# A nanobody against a VRR-NUC domain-containing protein

The starting design is a nanobody (VHH) that sits across helices, strands and loops of a VRR-NUC domain-containing protein from Hyphomicrobiales. The structures and outcomes described here all come from computation, and none has been measured.

Target sequence: MATPRRIPEWRLQHAAIKALFQARKEGMALRYAASMNAGLRSPRDRAIAKATGMAAGEPDLNIYLPKGRLLQIEYKTEDGELSSEQIDAHAEILDLGFPPVAVVVAKDEDDAANQTLKLVRQRIQDIQ

Starting design: EVQLVESGGGLVQAGGSLRLSCVASGIGANVDFMAWYRQPPGNERDWVATILLERTFYADSVKGRFTVSRDNAKNTLYLQMNSLEPEDTATYYCWDIIKNIWGQGTLVTVSS

A model of the two together, with the target as the first chain:
């Protein structure tokens, strides 16, 4: 009998977004946007999403940082693994010369938020 | 807790070679999804090379000169740096992409 995940991945990402919203409100120079690859869709909505460019394995979150820097993040529960589609997408992004997609493997919402902010702060500190 | 420790940095003349090592230790340590970054003095930390399992990727500035590899039995990531240029002078860091853990870095200085 499979045990359902205690905290779904979307809640990890939601917690990260709340933290980023607050950091931006406090003056951190960043912009974020989710890809929204996951979700329930009717067959019609799935066809429209695919026809308009939704790609399998696209990273969950894009964060635009000063000096033209990009941070992309994939969220995973502790039991989660990167799918073959995610690995292929991460590899294609690397082949195009972008930095590697970061992965946040988190046990709960607070962990996801803290790791996300740590990634962002490190990138901003490195730009200074 | 997993820790990353870089080594192999030093002073080398332009045109020379160095091999850096990054040893991953602790429960759950592996080198399956790893990257090398470098931070030149007074500048941003920049991506250098990445390994995703058996696949390797390089920043344009190091393609053909640097090679990333790993030894799974030793939980060790390597960066072979050939044809070094003064612009390669930096502190080199390894980064575990999954665990979001950085080493403390190893300094490479390339003199003219």
């Amino acid at each position: 009998m499979a045990t359902p995940r205690r905290i779904p991945e979307w809640r990890l990402q939601h917690a990260a977004i709340k933290a980023l919203f607050q950091a931006r409100k406090e003056g951190m120079a960043l912009r974020y946007a989710a890809s929204m690859n996951a979700g329930l869709r009717s067959p019609r909505d799935r066809a429209i999403a695919k026809a308009t460019g939704m790609a399998a394995g696209e990273p969950d979150l894009n964060i635009y940082l000063p000096k033209g820097r990009l941070l992309q993040i994939e969220y995973k529960t502790e039991d989660g693994e990167l799918s073959s589609e995610q690995i292929d997408a991460h590899a294609e992004i690397l082949d195009l010369g972008f930095p590697p997609v970061a992965v946040v493997v988190a046990k709960d919402e607070d962990d996801a938020a803290n790791q996300t902010l740590k990634l962002v702060r490190q990138r901003i500190q490195d730009i200074q | 807790e997993v820790q990353l420790v870089e080594s192999g940095g030093g002073l080398v003349q332009a045109g020379g070679s160095l091999r850096l090592s990054c040893v991953a230790s602790g429960i759950g340590a592996n080198v399956d999804f790893m990257a090398w970054y470098r931070q030149p003095p007074g500048n941003e930390r920049d991506w250098v090379a990445t390994i995703l399992l058996e696949r390797t990727f390089y920043a344009d500035s190091v393609k053909g000169r640097f090679t990333v590899s790993r030894d799974n039995a030793k939980n060790t990531l390597y960066l072979q740096m050939n044809s070094l240029e003064p612009e390669d002078t930096a502190t080199y860091y390894c980064w575990d992409i999954i665990k979001n853990i950085w080493g403390q870095g190893t300094l490479v200085t390339v003199s003219s």

Residues are numbered sequentially along each chain, without an antibody numbering scheme. The binder's CDR2 lies along a target helix, with T50, L52 and F57 covering the target's H90, A91, L94 and D95, and R55 pairing with its D88. Nearby, F33 of CDR1 rests on the target's L82 and I87. CDR3 runs beside a strand, where the binder's I97 makes a backbone hydrogen bond with the target's V103.

The framework also takes part. Its Y37 and W47 meet the loop around the target's P100, while its E44, R45 and D46 form salt bridges with the target's R69 and D126.

Each trial mutates the template, the best binder so far, and is compared with it.

## Trial 1: W95->V and I97->A

With W95->V and I97->A, the design is far less likely to bind, by the model. Both original CDR3 side chains lie against the target's P100 and A102, and the variant has no reliable placement. Shrinking the two together probably strips this nonpolar patch of its cover. The starting design remains the template.

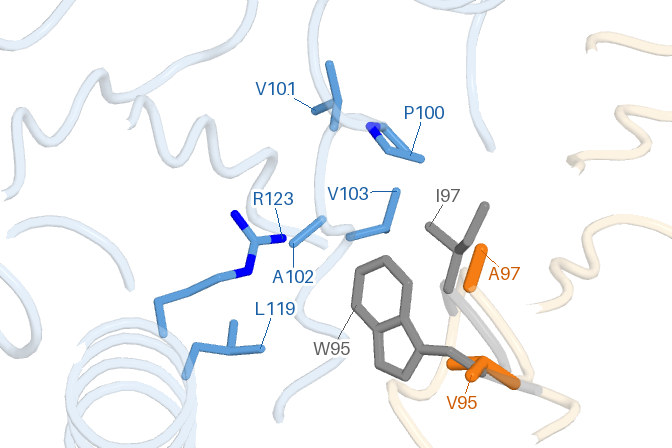
W95->V and I97->A near the target's P100, A102 and V103, with old side chains gray, new ones orange and target residues blue. Here and below, any dashes link polar atoms that lie close in one sampled model; a bond that most other predictions lack is treated as absent in the text.

## Trial 2: I98->T and N100->G

The pair I98->T and N100->G sharply lowers the predicted chance of binding. In the template, I98 contacts the target's V103 and N100 its L119. Threonine offers less nonpolar surface and glycine has no side chain, which may explain why the model cannot settle on a complex. Neither is kept.

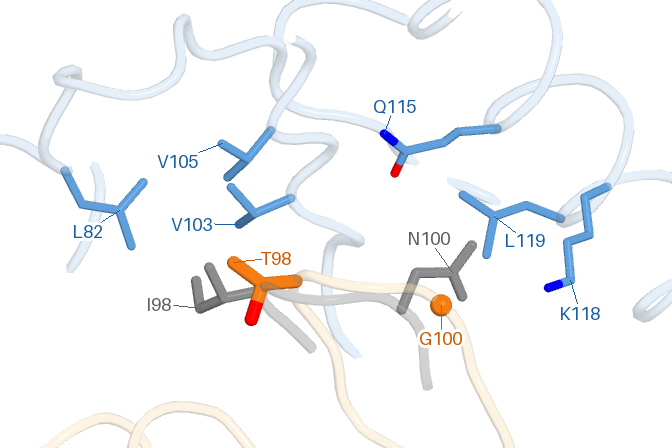
I98->T and N100->G beside the target's V103, V105 and L119.

## Trial 3: R55->P and I97->L

Combining R55->P with I97->L makes binding much less likely in the model. Proline cannot form R55's salt bridge to the target's D88, and it constrains the CDR2 backbone. Leucine branches differently from isoleucine and may fit less well on the target's P100 and A102. No dependable pose emerges, and the template stands.

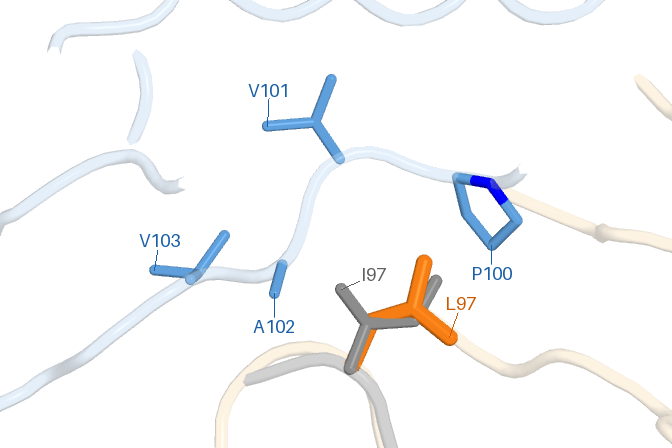
I97->L by the target's P100, A102 and V103, with the variant laid onto the template's pose.

## Trial 4: R55->G and I97->Y

The model rates R55->G with I97->Y as far less likely to bind. The charge facing the target's D88 is again removed, and a bulky phenol replaces the compact side chain beside its P100 and A102. Either could account for the uncertain placement, and both are dropped.

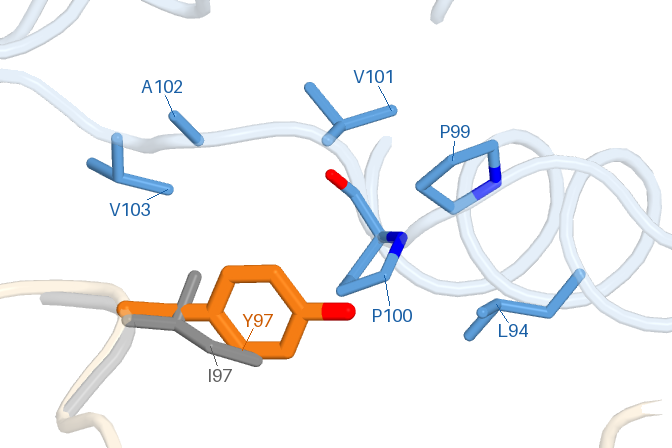
I97->Y among the target's P99, P100, A102 and V103, with the variant laid onto the template's pose.

## Trial 5: F57->E and N100->T

After F57->E and N100->T, predicted binding becomes much less likely. The F57 ring lies on the target's A91, L94 and D95, so glutamate would trade nonpolar cover for a negative charge near another. Threonine also reshapes the contact with the target's L119. The variant finds no firm position and is set aside.

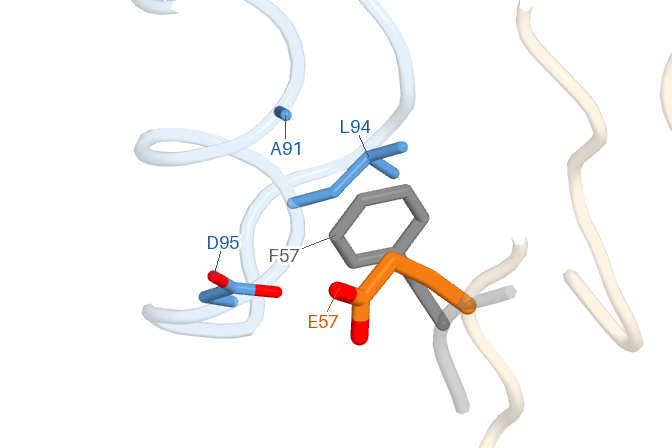
F57->E facing the target's A91, L94 and D95.

## Trial 6: F33->M and I98->L

With F33->M and I98->L, the design is more likely to bind, by the model. L98 keeps the contact with the target's V103. M33 has no consistent partner, whereas F33 reached the target's L82 and I87, and the binder's L52 loses touch with the target's H90. These contacts do not explain the gain, and neither mutation can be credited alone. Both enter the template.

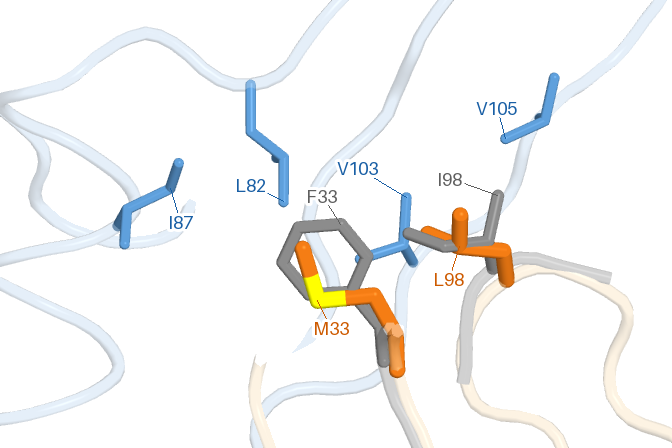
F33->M and I98->L with the target's L82, I87, V103 and V105.

## Trial 7: I97->L and L98->A

Making I97->L and L98->A leaves the design far less likely to bind in the prediction. In this template I97 only grazes the target from P100 to V103, while L98 rests on V103. Alanine may be too short to hold that edge, although the reshaped side chain at 97 could also matter. The placement becomes unreliable, and the template is unchanged.

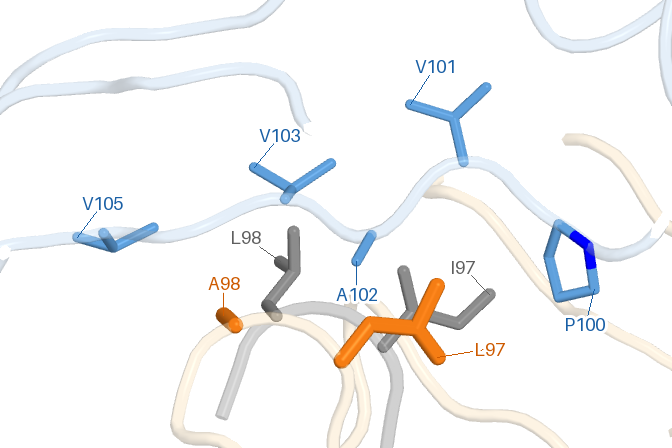
I97->L and L98->A along the target's P100 to V103 and V105.

## Trial 8: F57->Y and N100->Y

For F57->Y with N100->Y, the computed likelihood of binding falls steeply. The first adds only a hydroxyl to the ring on the target's A91, L94 and D95. The second puts a much larger side chain by the target's L119, where it may be crowded. With no trustworthy pose to separate their effects, both are discarded.

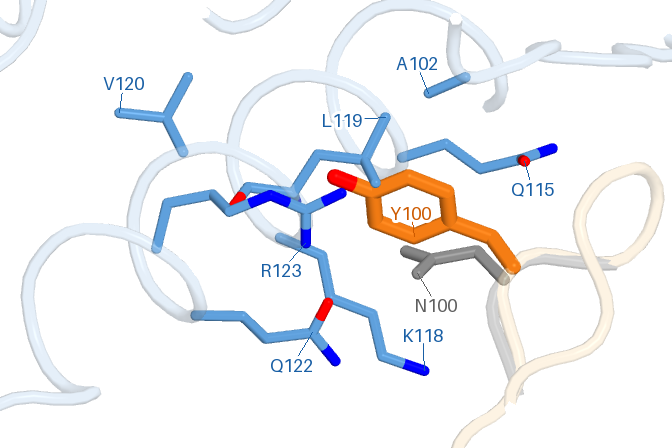
N100->Y near the target's Q115, K118, L119 and Q122, with the variant laid onto the template's pose.

## Trial 9: R55->I and F57->I

The variant carrying R55->I and F57->I is much less likely to bind, according to the model. R55 had paired with the target's D88, and F57 had covered its A91, L94 and D95. The binder now sits differently, with I55 on the target's M28 and R121 and I57 on its E26 and M28. Losing both charge and ring plausibly loosens CDR2 from its helix. The template stays.

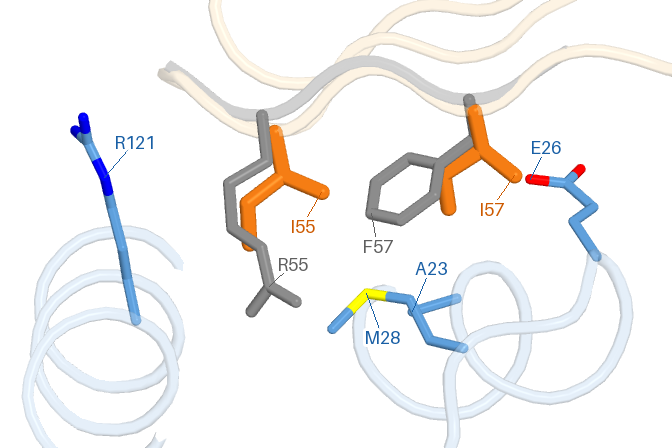
R55->I and F57->I by the target's E26, M28 and R121, with the template laid onto the variant's pose.

## Trial 10: A35->D and T50->I

Together, A35->D and T50->I greatly reduce the modelled chance of binding. A35 just brushes the target's P100, and T50 sits against its L94. Aspartate would bring a charge to a nonpolar surface, and isoleucine may need more room than threonine leaves. The model cannot place this variant securely, and it is not retained.

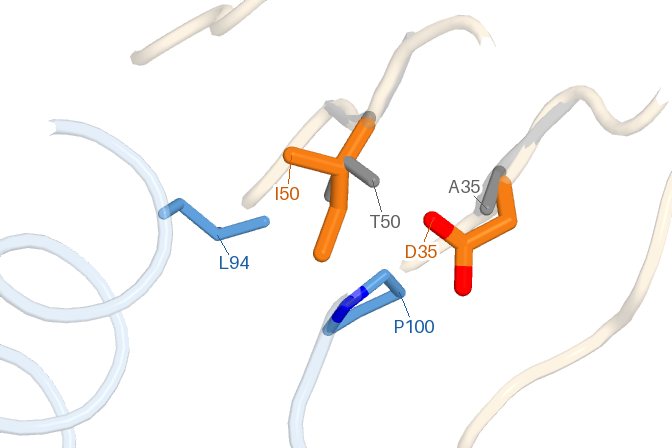
A35->D and T50->I near the target's L94 and P100, with the variant laid onto the template's pose.

## Trial 11: L52->F and L98->K

With L52->F and L98->K, the model finds the design more likely to bind. L52 reached only the target's L94, whereas F52 spreads over its L82, I87, H90, A91 and L94. K98 keeps the target's V103 and adds V105, presumably using the hydrocarbon stem of lysine.

Elsewhere, the binder's L53 gains the target's I87, and its I97 settles back onto the target's P100 and A102. R55 loses its salt bridge to the target's D88. Broader nonpolar contact is a plausible reason for the gain, though the share of each mutation is unknown. Both are carried into the template.

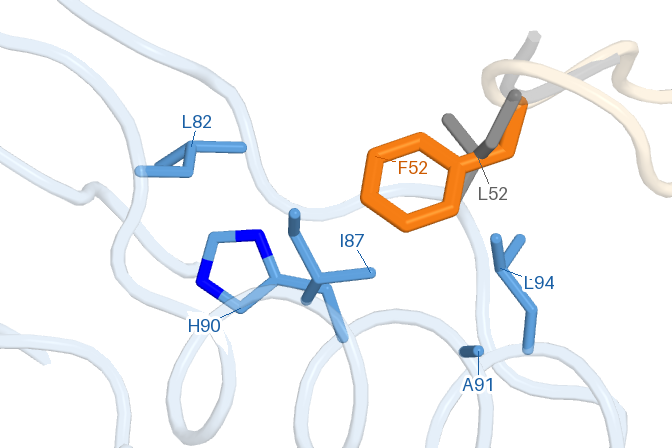
L52->F with the target's L82, I87, H90, A91 and L94.

## Trial 12: T50->W and F52->I

Introducing T50->W and F52->I makes the design far less likely to bind, by the model. Both original residues meet the target's L94, and F52 extends as far as its L82 and I87. Tryptophan probably overfills the threonine's space, while isoleucine lacks the ring's reach. No convincing complex results, so the template holds.

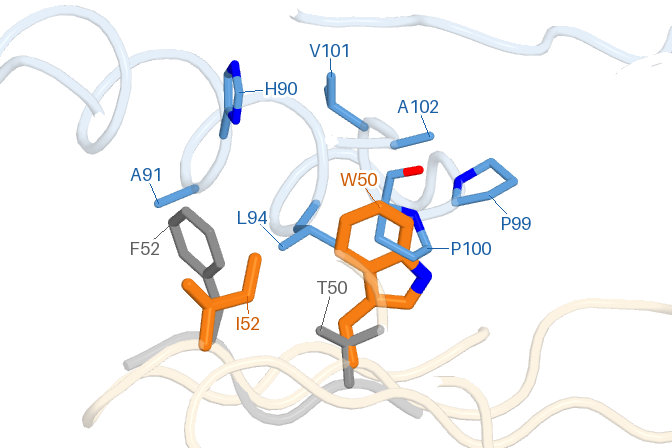
T50->W and F52->I near the target's H90, A91, L94 and P100, with the variant laid onto the template's pose.

## Trial 13: T50->D and R55->Q

T50->D and R55->Q bring a large drop in the predicted likelihood of binding. Aspartate would sit against the target's L94, where shielding a charge from water should be costly. R55 now scarcely reaches the target's A91, so its contacts suggest little about glutamine's effect. The pose is unresolved, and neither mutation is kept.

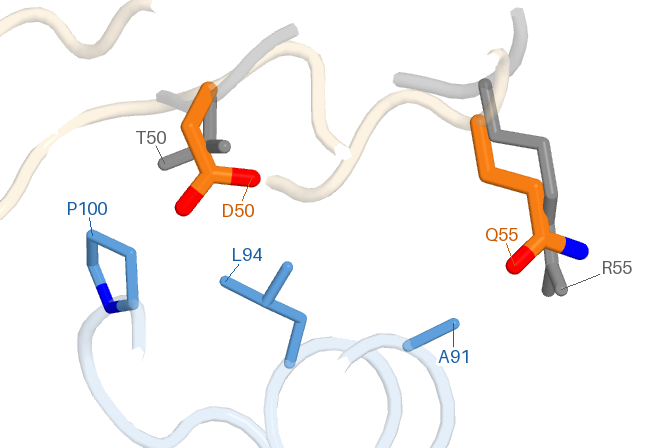
T50->D and R55->Q by the target's A91, L94 and P100, with the variant laid onto the template's pose.

## Trial 14: F57->R and W95->Y

With F57->R and W95->Y, binding is predicted to be much less likely. Arginine could in principle pair with the target's D95, but it gives up the ring over A91 and L94. Tyrosine offers the target's P100 and A102 a smaller face than tryptophan. Weakening two patches may be why no reliable pose appears. The template is retained.

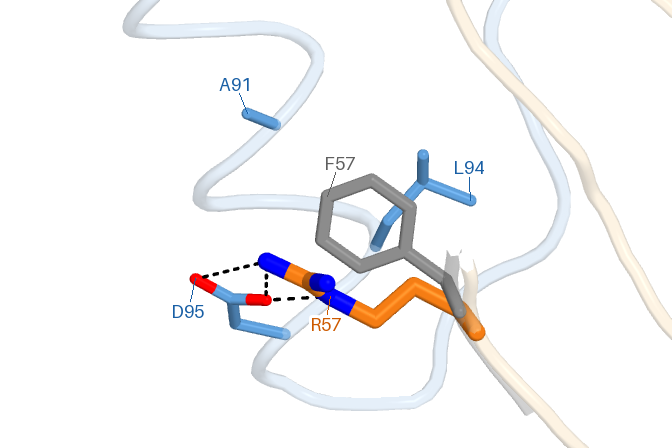
F57->R opposite the target's A91, L94 and D95.

## Trial 15: F57->L and N100->G

The model judges F57->L with N100->G far less likely to bind. Leucine stays nonpolar but has no flat face for the target's A91, L94 and D95, and glycine removes the side chain at its L119. Placement is again uncertain. N100->G also appeared in trial 2, so leucine need not be the cause. Both are left behind.

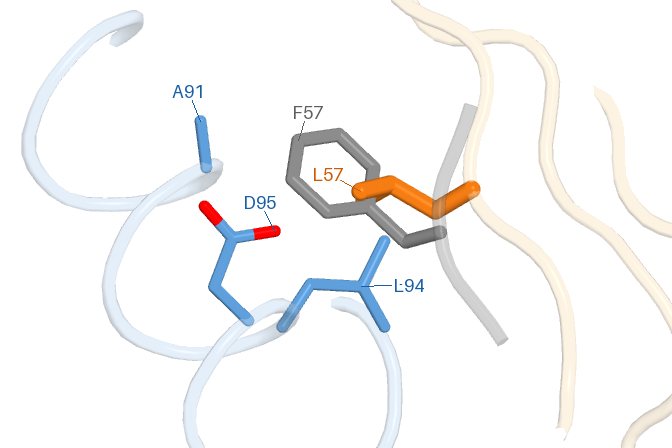
F57->L beside the target's A91, L94 and D95.

## Trial 16: F52->M and F57->R

Pairing F52->M with F57->R cuts the computed chance of binding heavily. The two template rings share the target's A91 and L94 and cover its helix from I87 to D95. Flexible chains probably reproduce that surface poorly, and the model reaches no settled pose. The template keeps both rings.

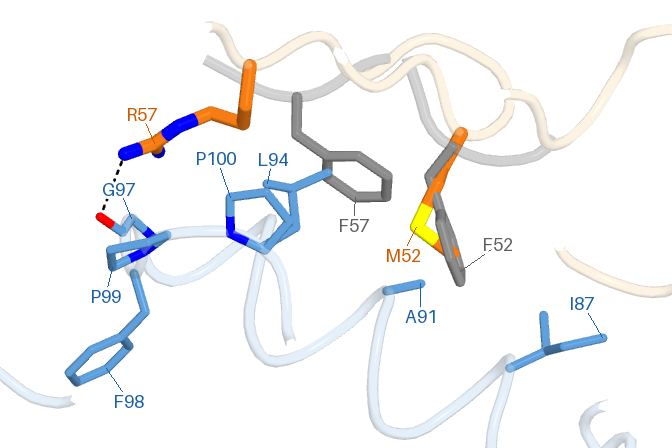
F52->M and F57->R near the target's I87, A91, L94 and P100.

## Trial 17: F52->Q and F57->R

A design with F52->Q and F57->R is much less likely to bind, by the model. Glutamine would present a polar amide to the target's L82, I87 and L94, and this variant too lacks a credible placement. Since trials 14 and 16 also contain F57->R, the result says little about glutamine alone. Neither mutation is adopted.

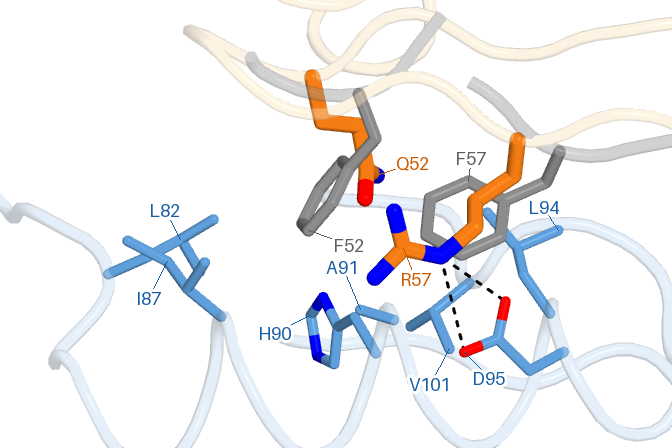
F52->Q and F57->R with the target's L82, I87, H90, A91, L94 and D95.

## Trial 18: F52->L and R55->M

Under F52->L and R55->M, the modelled likelihood of binding drops a long way, and the pose cannot be trusted. Leucine probably gives up the ring's reach to the target's L82 and I87, yet earlier templates tolerated it. That casts suspicion on R55->M or the combination, although R55's faint contact with the target's A91 offers no explanation. The template is unchanged.

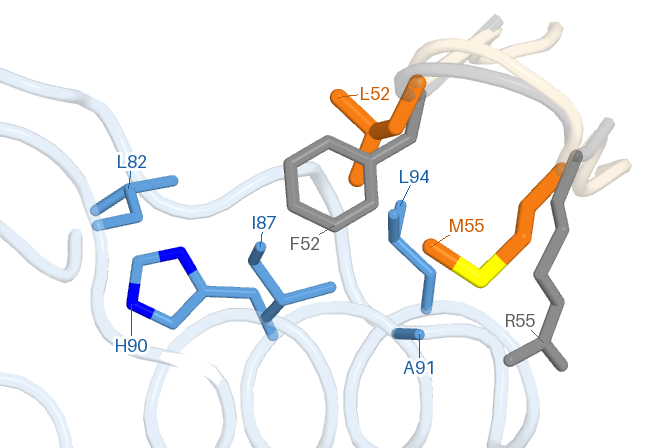
F52->L and R55->M by the target's L82, I87, A91 and L94, with the variant laid onto the template's pose.

## Trial 19: F52->G and R55->F

The pair F52->G and R55->F is far less likely to bind in the model. The binder shifts to another pose, in which G52 merely skims the target's L94. F55 lies on the target's G97, whereas R55 was near its A91. A ring at 55 apparently cannot replace the broad cover lost at 52, and the template stands.

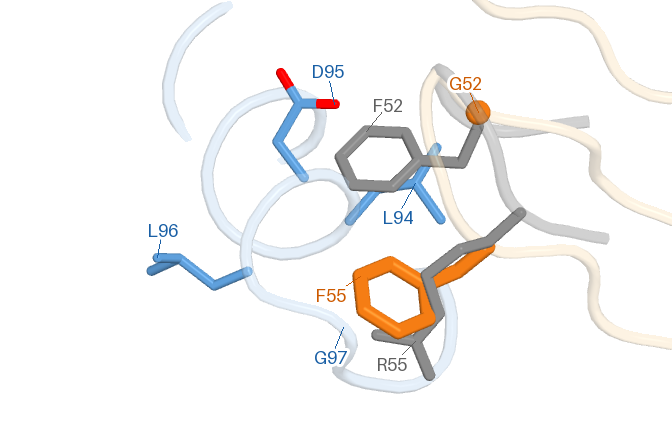
F52->G and R55->F near the target's L94, D95 and G97, with the template laid onto the variant's pose.

## The resulting design

The best design overall comes from trial 11 and differs from the start by F33->M, L52->F and I98->K. By the model, it is far more likely to bind than the starting design, and its interface is predicted with confidence.

Final design: EVQLVESGGGLVQAGGSLRLSCVASGIGANVDMMAWYRQPPGNERDWVATIFLERTFYADSVKGRFTVSRDNAKNTLYLQMNSLEPEDTATYYCWDIKKNIWGQGTLVTVSS

Here the binder's M33 rests on the target's L82, its W102 forms a hydrogen bond with the target's Q122, and its E44 forms salt bridges with the target's K67 and R69.

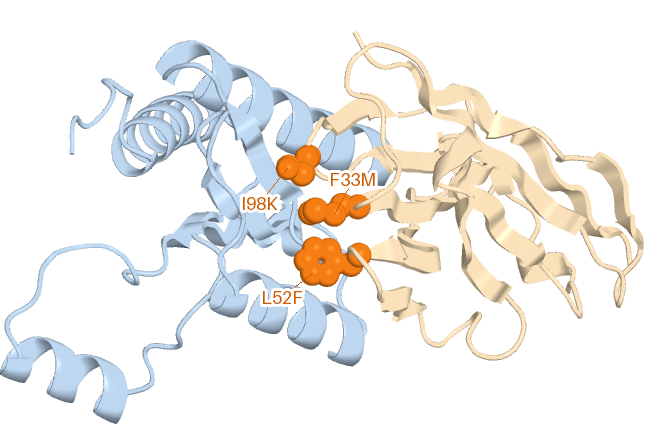
The whole final complex, with the target pale blue, the binder pale orange and side chains that differ from the start as orange spheres.

## What this target wants from a binder

The predictions favor broad nonpolar cover of the target's helix around I87, A91 and L94, with phenylalanine at binder positions 52 and 57 and a small, uncharged threonine at 50. Over the target's P100, A102 and V103, they favor the large ring of W95 and the compact I97, with its backbone hydrogen bond. Binder position 98 accepts isoleucine, leucine or lysine, suggesting a need for enough hydrocarbon to reach the target's V103. Methionine serves at 33.

The framework supplies the rest, with W47 on the target's P100 loop and E44, R45 and D46 complementing its K67, R69 and D126. These residues are never mutated, so their value is inferred from contacts alone.

The predictions argue against acidic side chains facing the target's L94 or P100, extra bulk at binder position 50, and shortened CDR3 side chains. They also favor keeping the binder's R55 and N100, since every variant replacing either fares far worse despite their modest contacts. All mutations come in pairs, so these preferences are firmer for combinations than for any single residue.